Q: What chemical problem does this site on the target, a short chain dehydrogenase from the Terrabacteria group, pose for a binder?

A: It joins two unlike surfaces. One is a strand whose backbone can pair with a strand from the binder, and whose side chains are mostly nonpolar but include an acid and asparagines. The other is a helix that mixes small nonpolar residues with basic ones. A binder has to satisfy backbone polarity, cover greasy patches and place its charges carefully, all at once. Nothing here was measured in a laboratory: the structures and the binding outcomes alike are computational predictions.

Q: These are the two sequences to start from, the second being a 75-residue minibinder.
Target: MYGTLDILVNNAGIMDNFEPAGDIEDDNWERIFAINTTSVMRATRKALPIFLEKQQGVIVNIASAGGLAGARAGAAYTASKHAVVGFTKNTGFMYALKGIRCNAIAPGGVETNIGTTMTNINKFGIGRTEPGMAVNPRMGKPEEIAKLALFLALDESSFVNGAVITADAGWTAY
Starting binder: MRLLVRVRDGNGIVSARFRPINPDKVAFILTYESPNGSITVVLVRDLPDYDEDEIEPDLEKTMKAFLKFVKEVLS

Folding the sequences together gives this model.
Amino acid sequence: MYGTLDILVNNAGIMDNFEPAGDIEDDNWERIFAINTTSVMRATRKALPIFLEKQQGVIVNIASAGGLAGARAGAAYTASKHAVVGFTKNTGFMYALKGIRCNAIAPGGVETNIGTTMTNINKFGIGRTEPGMAVNPRMGKPEEIAKLALFLALDESSFVNGAVITADAGWTAY
Amino acid sequence: MRLLVRVRDGNGIVSARFRPINPDKVAFILTYESPNGSITVVLVRDLPDYDEDEIEPDLEKTMKAFLKFVKEVLS
Repeated sequence: MYGTLDILVNNAGIMDNFEPAGDIEDDNWERIFAINTTSVMRATRKALPIFLEKQQGVIVNIASAGGLAGARAGAAYTASKHAVVGFTKNTGFMYALKGIRCNAIAPGGVETNIGTTMTNINKFGIGRTEPGMAVNPRMGKPEEIAKLALFLALDESSFVNGAVITADAGWTAY
Repeated sequence: MRLLVRVRDGNGIVSARFRPINPDKVAFILTYESPNGSITVVLVRDLPDYDEDEIEPDLEKTMKAFLKFVKEVLS
């Protein structure tokens, strides 16, 4: 398998409970970063020797609108997804001359099963995000993100590298 | 030709799929799904050289190797 890997898609992610900075607990911060950010680094680090040997590879990271905007979740989630954006840009630039592309998708709200069990929502934090939620045109479907990821993975997007592409139906375009 | 194989491994589900991506190439897509999200790897094959019989015998081996990759990443 390692000698045949061509494309890596990192789609790890958990939400926080909309905690603003003052209400973050260390264990939750560490868990969110481990899943949302460190896993992306580890998978990328593991795949890169394979890509470098053959001078060809593509990485697609699923970030978030919360990786570009500051008020779509709590502070820990927001920070973790901004880190994925920075990691994507750096990786795309660092290996551009080695036949490797690395791009991110920043989805808005997408219909998933993740987050349906959040039971400790911070009321102040979620309340502060409500005006932004109210202007969301719609939720997306997982296949709408998957099709974009496939496009970014294929030769049709060969000139796209280090990019972060928002997929949110215009939610955050203002 | 599209094959869908799904196998439960602990808290996650490993799946494999085939998908044409253009006239000359097919994608062999391996996904690990868990409550914490997913990791997908894709192996690209030349369609004219593709033998379905060889893929079916290799599938189990490839899925085991993919699980090892996932466990090393998430450990």
How does the starting binder sit on the target?

A: In the model, the binder's strand 4 runs along the target strand from Asp6 to Ala12, and binder residues Ser38, Thr40 and Val42 form backbone hydrogen bonds with it. The binder's helix 1 covers the target's first residues and the helix carrying Arg42, Ala43, Lys46 and Ala47. This binder is the first parent sequence; a substitution joins the parent only when its predicted binding is better.

Q: First step: is the binder predicted to bind the target better with Thr40→Phe?

A: No, predicted binding is worse, and Thr40 stays. This residue is in the middle of strand 4, where its backbone pairs with target Val9 and its side chain packs there too. Phe40 keeps both contacts and adds target Asn11, while the binder's Leu43 gains target Met1. The contacts therefore don't explain the loss.

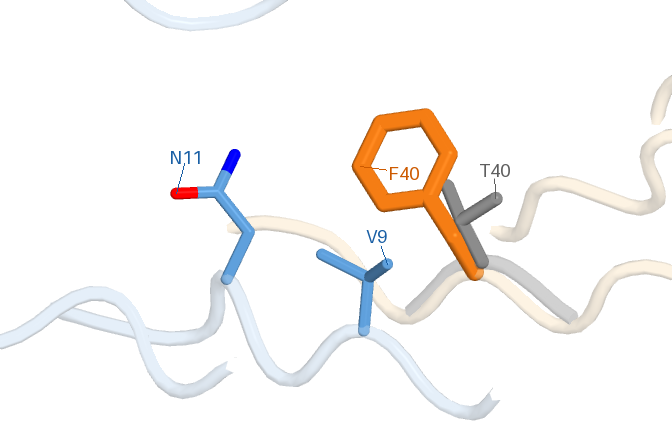
Thr40→Phe on the binder, with the old side chain in gray, the new one in orange and target residues Val9 and Asn11 in blue. Throughout, dashed lines are the polar contacts of just the one model drawn; only those that persist from model to model count as bonds in the text.

Q: Does Ile39→Glu improve the predicted complementarity at the interface?

A: No, predicted binding worsens, and the parent sequence is unchanged. Ile39, also on strand 4, makes only slight contact with target Leu8 and Val9. Glu39 packs against target Asn10 instead. A likely reason is that a charged side chain suits this partly nonpolar stretch less well than a greasy one.

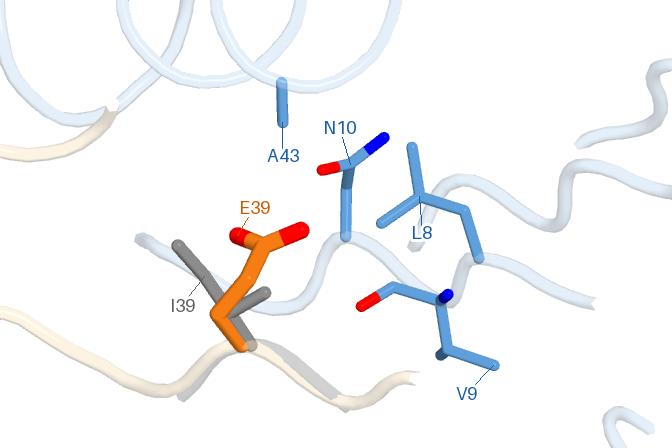
Ile39→Glu on the binder, shown with target residues Leu8, Val9, Asn10 and Ala43.

Q: If Phe69→Tyr + Leu74→Ala were the only difference from the parent sequence, would predicted binding remain the same?

A: Yes, it is expected to remain about the same, so neither substitution is carried forward. Both are on helix 1. Phe69 packs on target Met1, Leu8 and Lys46; Tyr69 gives up the first two, keeps Lys46, and gains packing on Ala43 and a hydrogen bond to that residue's backbone. Residue 74 has little contact with the target either way. Perhaps the new polar contact makes up for the lost nonpolar ones, but the pair can't be separated.

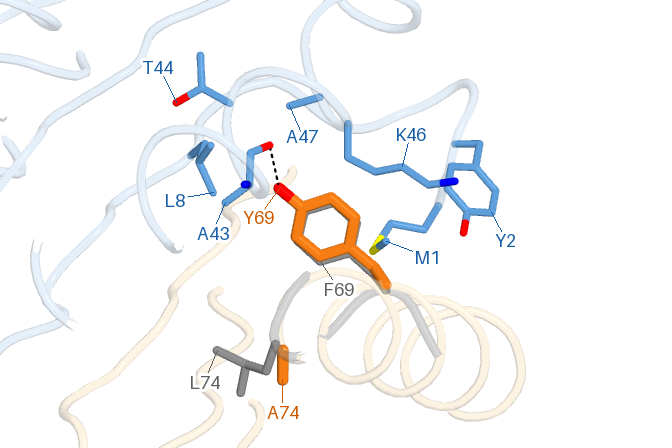
Phe69→Tyr and Leu74→Ala on the binder, shown with target residues Met1, Tyr2, Leu8, Ala43, Thr44, Lys46 and Ala47.

Q: Is the binder predicted to bind better with Val44→Asp?

A: No, predicted binding is far worse, and Val44 stays. At this strand 4 position the binder's backbone hydrogen-bonds to target Asp6 and the side chain packs on the same residue. Asp44 keeps both contacts but puts a negative charge close to Asp6, which is also acidic. Repulsion between like charges is the probable reason.

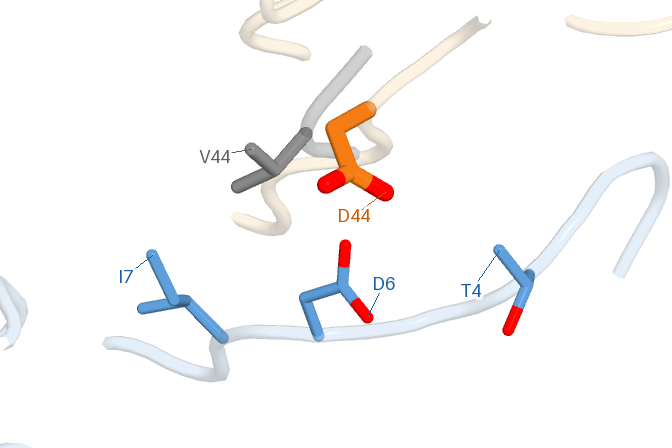
Val44→Asp on the binder, shown with target residues Thr4, Asp6 and Ile7.

Q: Does Glu72→Gln improve the predicted complementarity with the target?

A: No, predicted binding is essentially unchanged, and Glu72 is kept. From helix 1, Glu72 forms a salt bridge with target Lys46. Gln72 has no charge, yet it hydrogen-bonds to Lys46 and packs against it. That polar contact may be enough to stand in for the salt bridge.

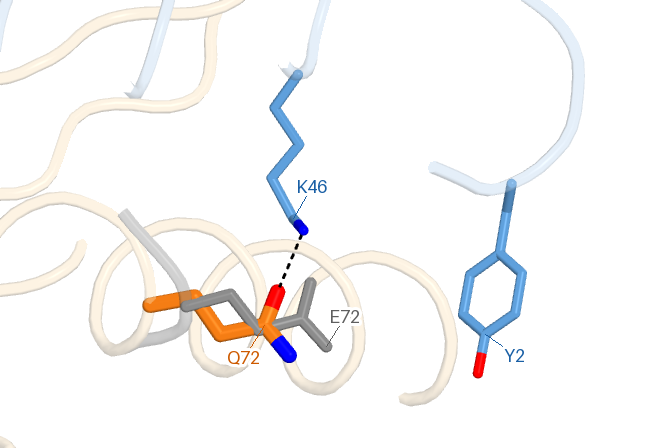
Glu72→Gln on the binder, shown with target residues Tyr2 and Lys46.

Q: If Val42→Ile were the only difference from the parent sequence, would predicted binding remain the same?

A: No, it is predicted to increase, and Ile42 joins the parent sequence. Residue 42 is on strand 4, with its backbone paired to target Asp6 and Ile7 and its side chain packed on Ile7. The same contacts are present before and after. Isoleucine is slightly larger than valine, so it may simply cover more of the nonpolar Ile7.

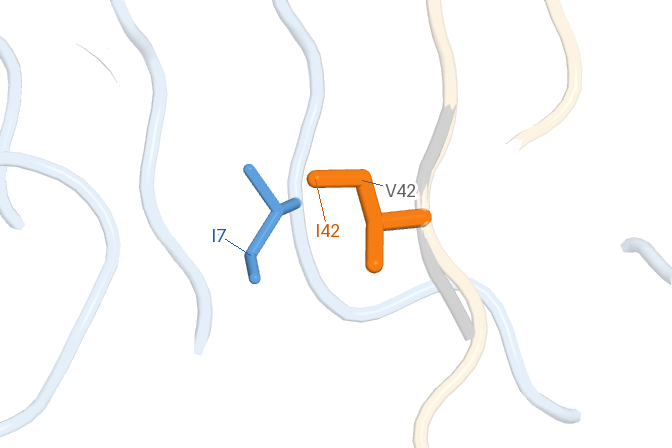
Val42→Ile on the binder, shown with target residue Ile7.

Q: With Ile42 in place, is the binder predicted to bind better with Leu43→Ser?

A: Yes, predicted binding is better, and Ser43 is carried forward too. Leu43 packs on target Met1 and Thr4. Ser43 drops Met1, still packs on Thr4, and its side chain hydrogen-bonds to Thr4's backbone. Elsewhere, the binder's Phe69 gains target Leu5 and Ala47 and its Val73 gains Lys46, while Arg19 loses Leu150 and Ser38 loses a hydrogen bond to Asn11. A small polar residue seems to suit this spot, though the gains on helix 1 may matter as much.

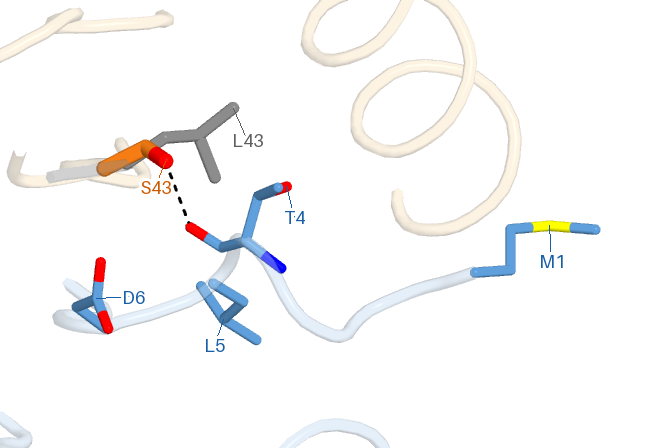
Leu43→Ser on the binder, shown with target residues Met1, Thr4, Leu5 and Asp6.

Q: Does Asn36→Tyr + Ser43→Asn improve the predicted complementarity?

A: No, predicted binding worsens, and neither is carried forward. Asn36 is in the loop before strand 4, its backbone paired with target Gly13 and its side chain packed on Ile35. Tyr36 keeps these and adds Ile14. Asn43 exchanges the hydrogen bond to Thr4's backbone for one to target Asp6. The binder's Phe69 also loses Ala47, although Ser38 regains its hydrogen bond to Asn11. Which substitution does the harm can't be told.

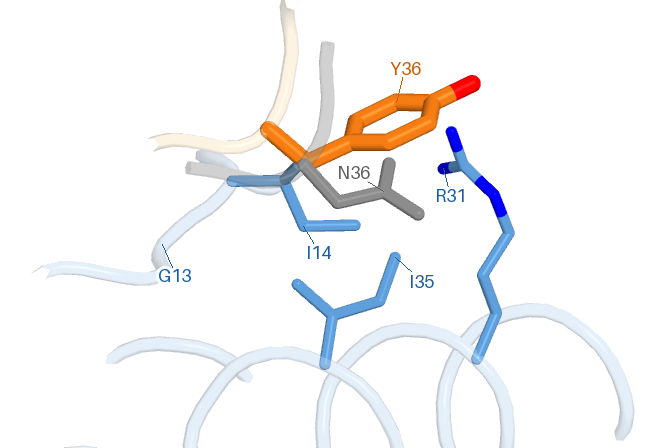
Asn36→Tyr on the binder, shown with target residues Gly13, Ile14, Arg31 and Ile35.

Q: If Asn36→Asp were the only difference from the parent sequence, would predicted binding remain the same?

A: No, it is predicted to decrease, so Asn36 stays. On its own terms the new side chain looks good: Asp36 keeps the Gly13 pairing and the Ile35 contact, adds Ile14 and forms a salt bridge with target Arg31. But across the interface the binder's Phe69 loses Leu5, Leu8 and Ala47. That lost nonpolar contact may outweigh the new charge pair.

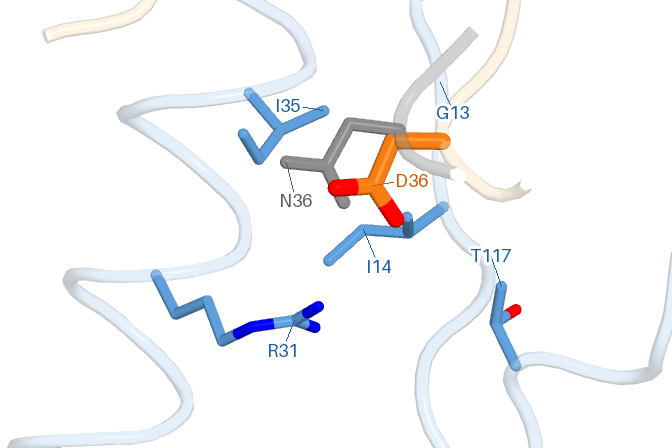
Asn36→Asp on the binder, shown with target residues Gly13, Ile14, Arg31, Ile35 and Thr117.

Q: Is the binder predicted to bind better with Ala65→Asn?

A: No, predicted binding is worse, and Ala65 is retained. This helix 1 residue lies close to target Met1 and Tyr2 with only light contact. Asn65 packs on Met1, a larger polar group against a nonpolar one, which is a plausible drawback. Phe69 again loses Leu5, Leu8 and Ala47, while Ser38 gains a hydrogen bond to Asn11.

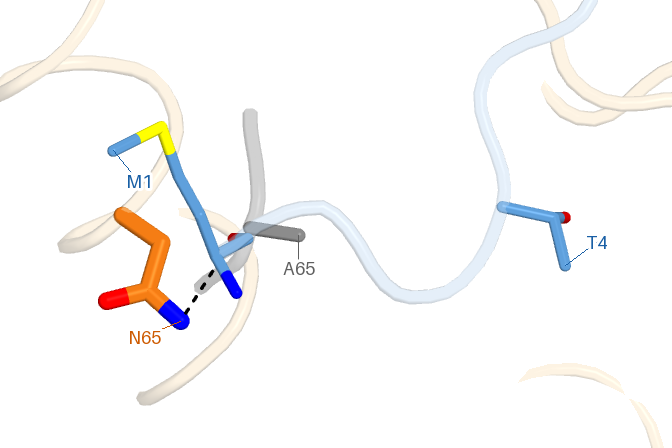
Ala65→Asn on the binder, shown with target residues Met1 and Thr4.

Q: Does Ser43→Ala improve the predicted complementarity?

A: No, predicted binding is about unchanged, and Ser43 remains. Ala43 can't make the side-chain hydrogen bond to Thr4's backbone and touches target Thr4 and Asp6 only lightly. That bond therefore seems to contribute little by itself, and small size may be what matters more here.

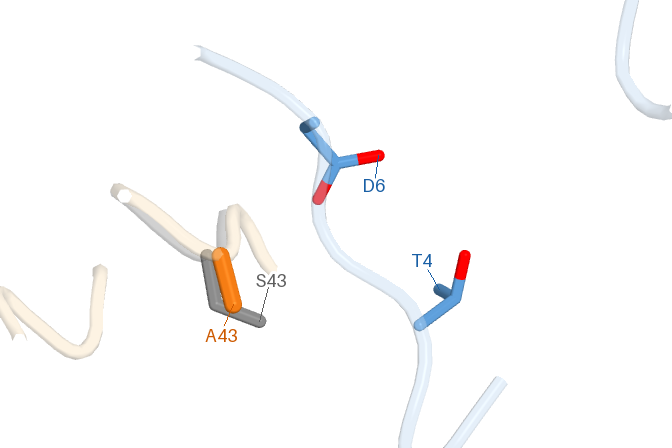
Ser43→Ala on the binder, shown with target residues Thr4 and Asp6.

Q: If Pro35→Ile were the only difference from the parent sequence, would predicted binding remain the same?

A: No, it is predicted to fall sharply, and Pro35 stays. Proline 35 is in the loop leading to strand 4 and only grazes target Ile14, so little direct contact is at stake. With Ile35 in the binder, the model no longer places the complex reliably, which leaves no contacts to compare. One possibility is that proline's rigidity helps hold the loop in shape.

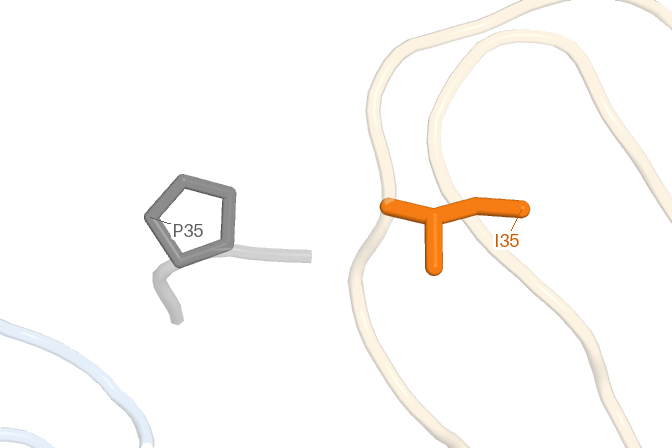
Pro35→Ile, with the variant laid onto the earlier design's pose; no target residue is close enough to be drawn.

Q: Is the binder predicted to bind better with Lys68→Arg?

A: No, predicted binding is about the same, and Lys68 is kept. From helix 1, Lys68 packs on target Tyr2, whereas Arg68 has no lasting contact with the target. The positive charge is the same in both, and the Tyr2 contact appears to count for little.

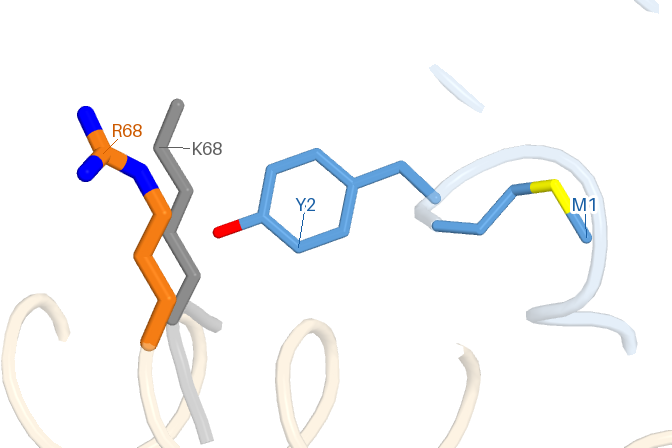
Lys68→Arg on the binder, shown with target residues Met1 and Tyr2.

Q: Does Ser43→Glu + Glu72→Leu improve the predicted complementarity?

A: No, predicted binding worsens, and both are left out. Glu43 still packs on target Thr4 but loses the hydrogen bond to its backbone. In the parent sequence Glu72 packs on and forms a salt bridge with target Lys46, and hydrogen-bonds to Tyr2; Leu72 has only a light touch on Arg42. Phe69 loses Leu5, Leu8 and Ala47 as well, despite small gains by the binder's Leu30, Asn36 and Ser38. Losing the attraction to Lys46 may contribute, but the two substitutions can't be judged separately.

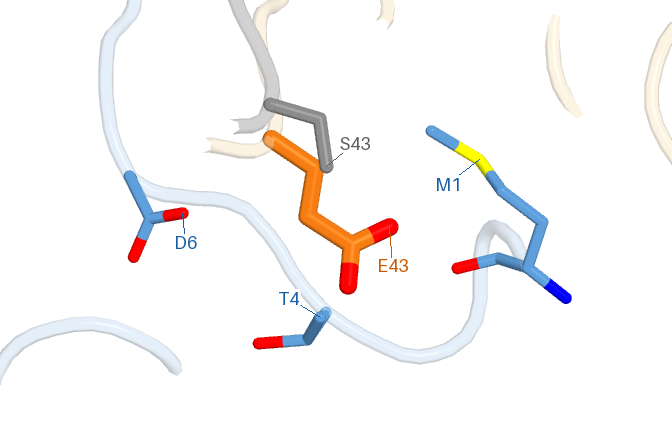
Ser43→Glu on the binder, shown with target residues Met1, Thr4 and Asp6.

Q: If Glu72→Asp were the only difference from the parent sequence, would predicted binding remain the same?

A: Yes, it is expected to stay about the same, and Glu72 is retained. The shorter Asp72 still packs on target Lys46 but loses the salt bridge and the hydrogen bond to Tyr2. It is still negative near a positive residue, which may be why the change costs so little.

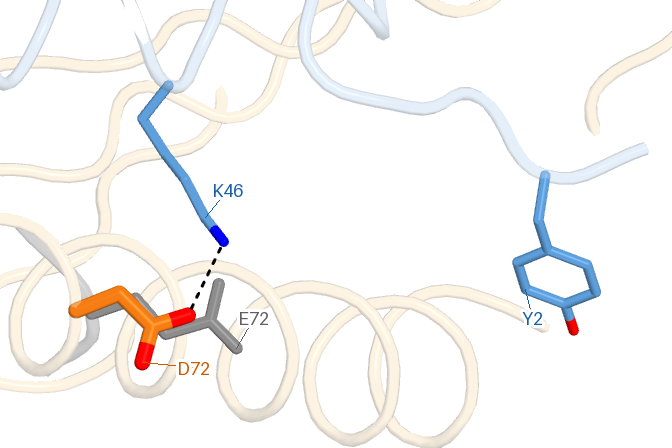
Glu72→Asp on the binder, shown with target residues Tyr2 and Lys46.

Q: Is the binder predicted to bind better with Ile21→Leu + Thr40→Ile?

A: Yes, predicted binding is better, and both join the parent sequence. Residue 21, on strand 2, packs on target Leu154 before and after. At position 40 the backbone pairing with Val9 persists, and Ile40 adds side-chain packing on Val9, a nonpolar match that may help. Ser38 also gains a hydrogen bond to Asn11. The credit belongs to the pair, since neither was tried alone.

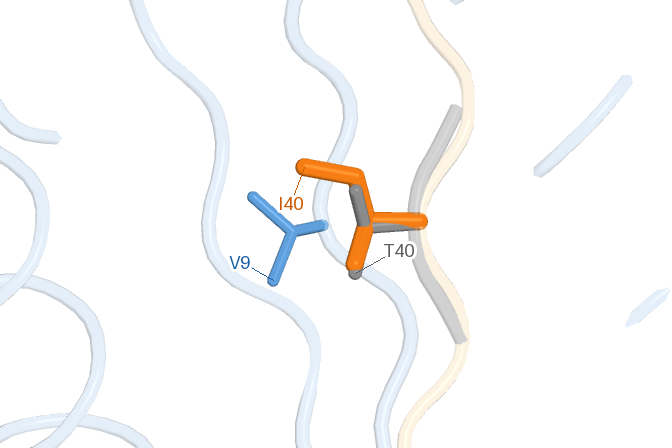
Thr40→Ile on the binder, shown with target residue Val9.

Q: Does Thr62→Leu + Phe69→Trp improve the predicted complementarity with the target?

A: No, predicted binding worsens greatly, and neither is kept. Both positions are on helix 1. Thr62's side chain hydrogen-bonds to the backbone of target Gly3; Leu62 merely brushes Met1. Trp69 holds on to Ala43 and Lys46 but loses Leu5, Leu8 and Ala47. Lost polar and nonpolar contacts may both play a part, and the contributions can't be divided.

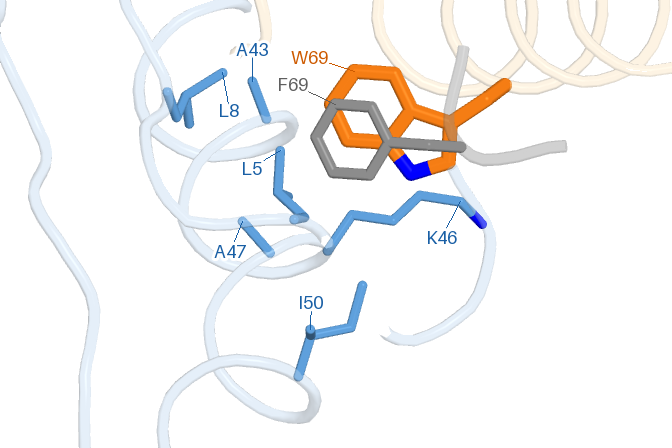
Phe69→Trp on the binder, shown with target residues Leu5, Leu8, Ala43, Lys46, Ala47 and Ile50.

Q: Asn36→Asp comes up again, now on a parent sequence with Leu21 and Ile40. If it were the only difference, would predicted binding remain the same?

A: No, it is predicted to decrease, this time by a large margin, and Asn36 stays. Asp36 again gains Ile14 and the salt bridge with target Arg31. In exchange, Ser43 loses its hydrogen bond to Thr4's backbone and Phe69 loses Leu5 and Ala47. As before, the local charge pair doesn't seem to repay what is lost elsewhere.

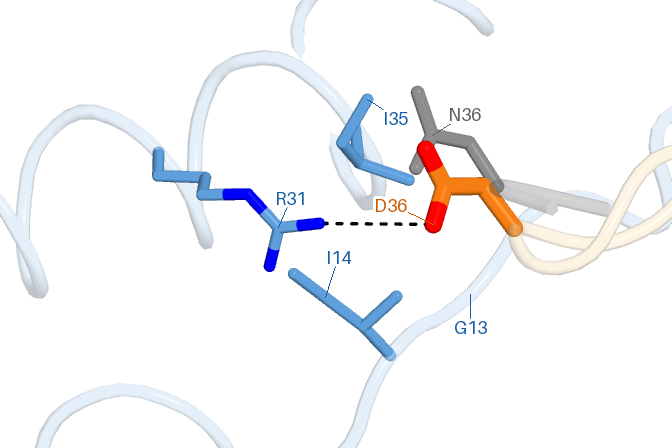
Asn36→Asp on the binder, shown with target residues Gly13, Ile14, Arg31 and Ile35.

Q: Which sequence is best overall, then?

A: It is the parent sequence carrying Ile21→Leu, Thr40→Ile, Val42→Ile and Leu43→Ser. Its predicted binding is far better than the starting binder's, and its interface is modelled with confidence.
Final binder: MRLLVRVRDGNGIVSARFRPLNPDKVAFILTYESPNGSIIVISVRDLPDYDEDEIEPDLEKTMKAFLKFVKEVLS

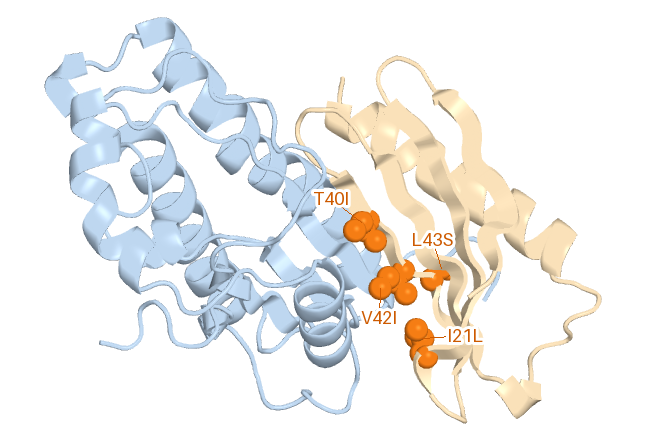
The whole final complex, with the target in pale blue, the binder in pale orange and the side chains that differ from the start as orange spheres.

Q: What does this target want from a binder?

A: The predictions favor a strand that pairs with the target's Asp6 to Asn11 stretch and carries nonpolar side chains where they meet nonpolar neighbors. Position 42 favors isoleucine over valine against Ile7. Position 40 appears to accept isoleucine against Val9, though that rests on a paired step, while phenylalanine there is unfavorable. Position 39 prefers isoleucine to glutamate. Position 43 favors small side chains: serine beats leucine, and alanine matches serine. Position 44 should stay free of negative charge, because Asp6 is next to it.

On the helix, Phe69 covers Leu5, Leu8, Ala43, Lys46 and Ala47. Tyrosine is tolerated there in one paired step, and tryptophan appears only in a pair that does badly. Position 72 faces Lys46 and accepts glutamate, glutamine or aspartate; leucine is doubtful, having been tried only alongside another change. Position 65 favors alanine over asparagine, and position 68 takes lysine or arginine.

In the loop, the predictions favor keeping Pro35 and Asn36. The aspartate at 36 carries the broadest lesson: a new salt bridge is no guarantee of better predicted binding, so a substitution should be judged by the whole interface and not only by the contact it adds.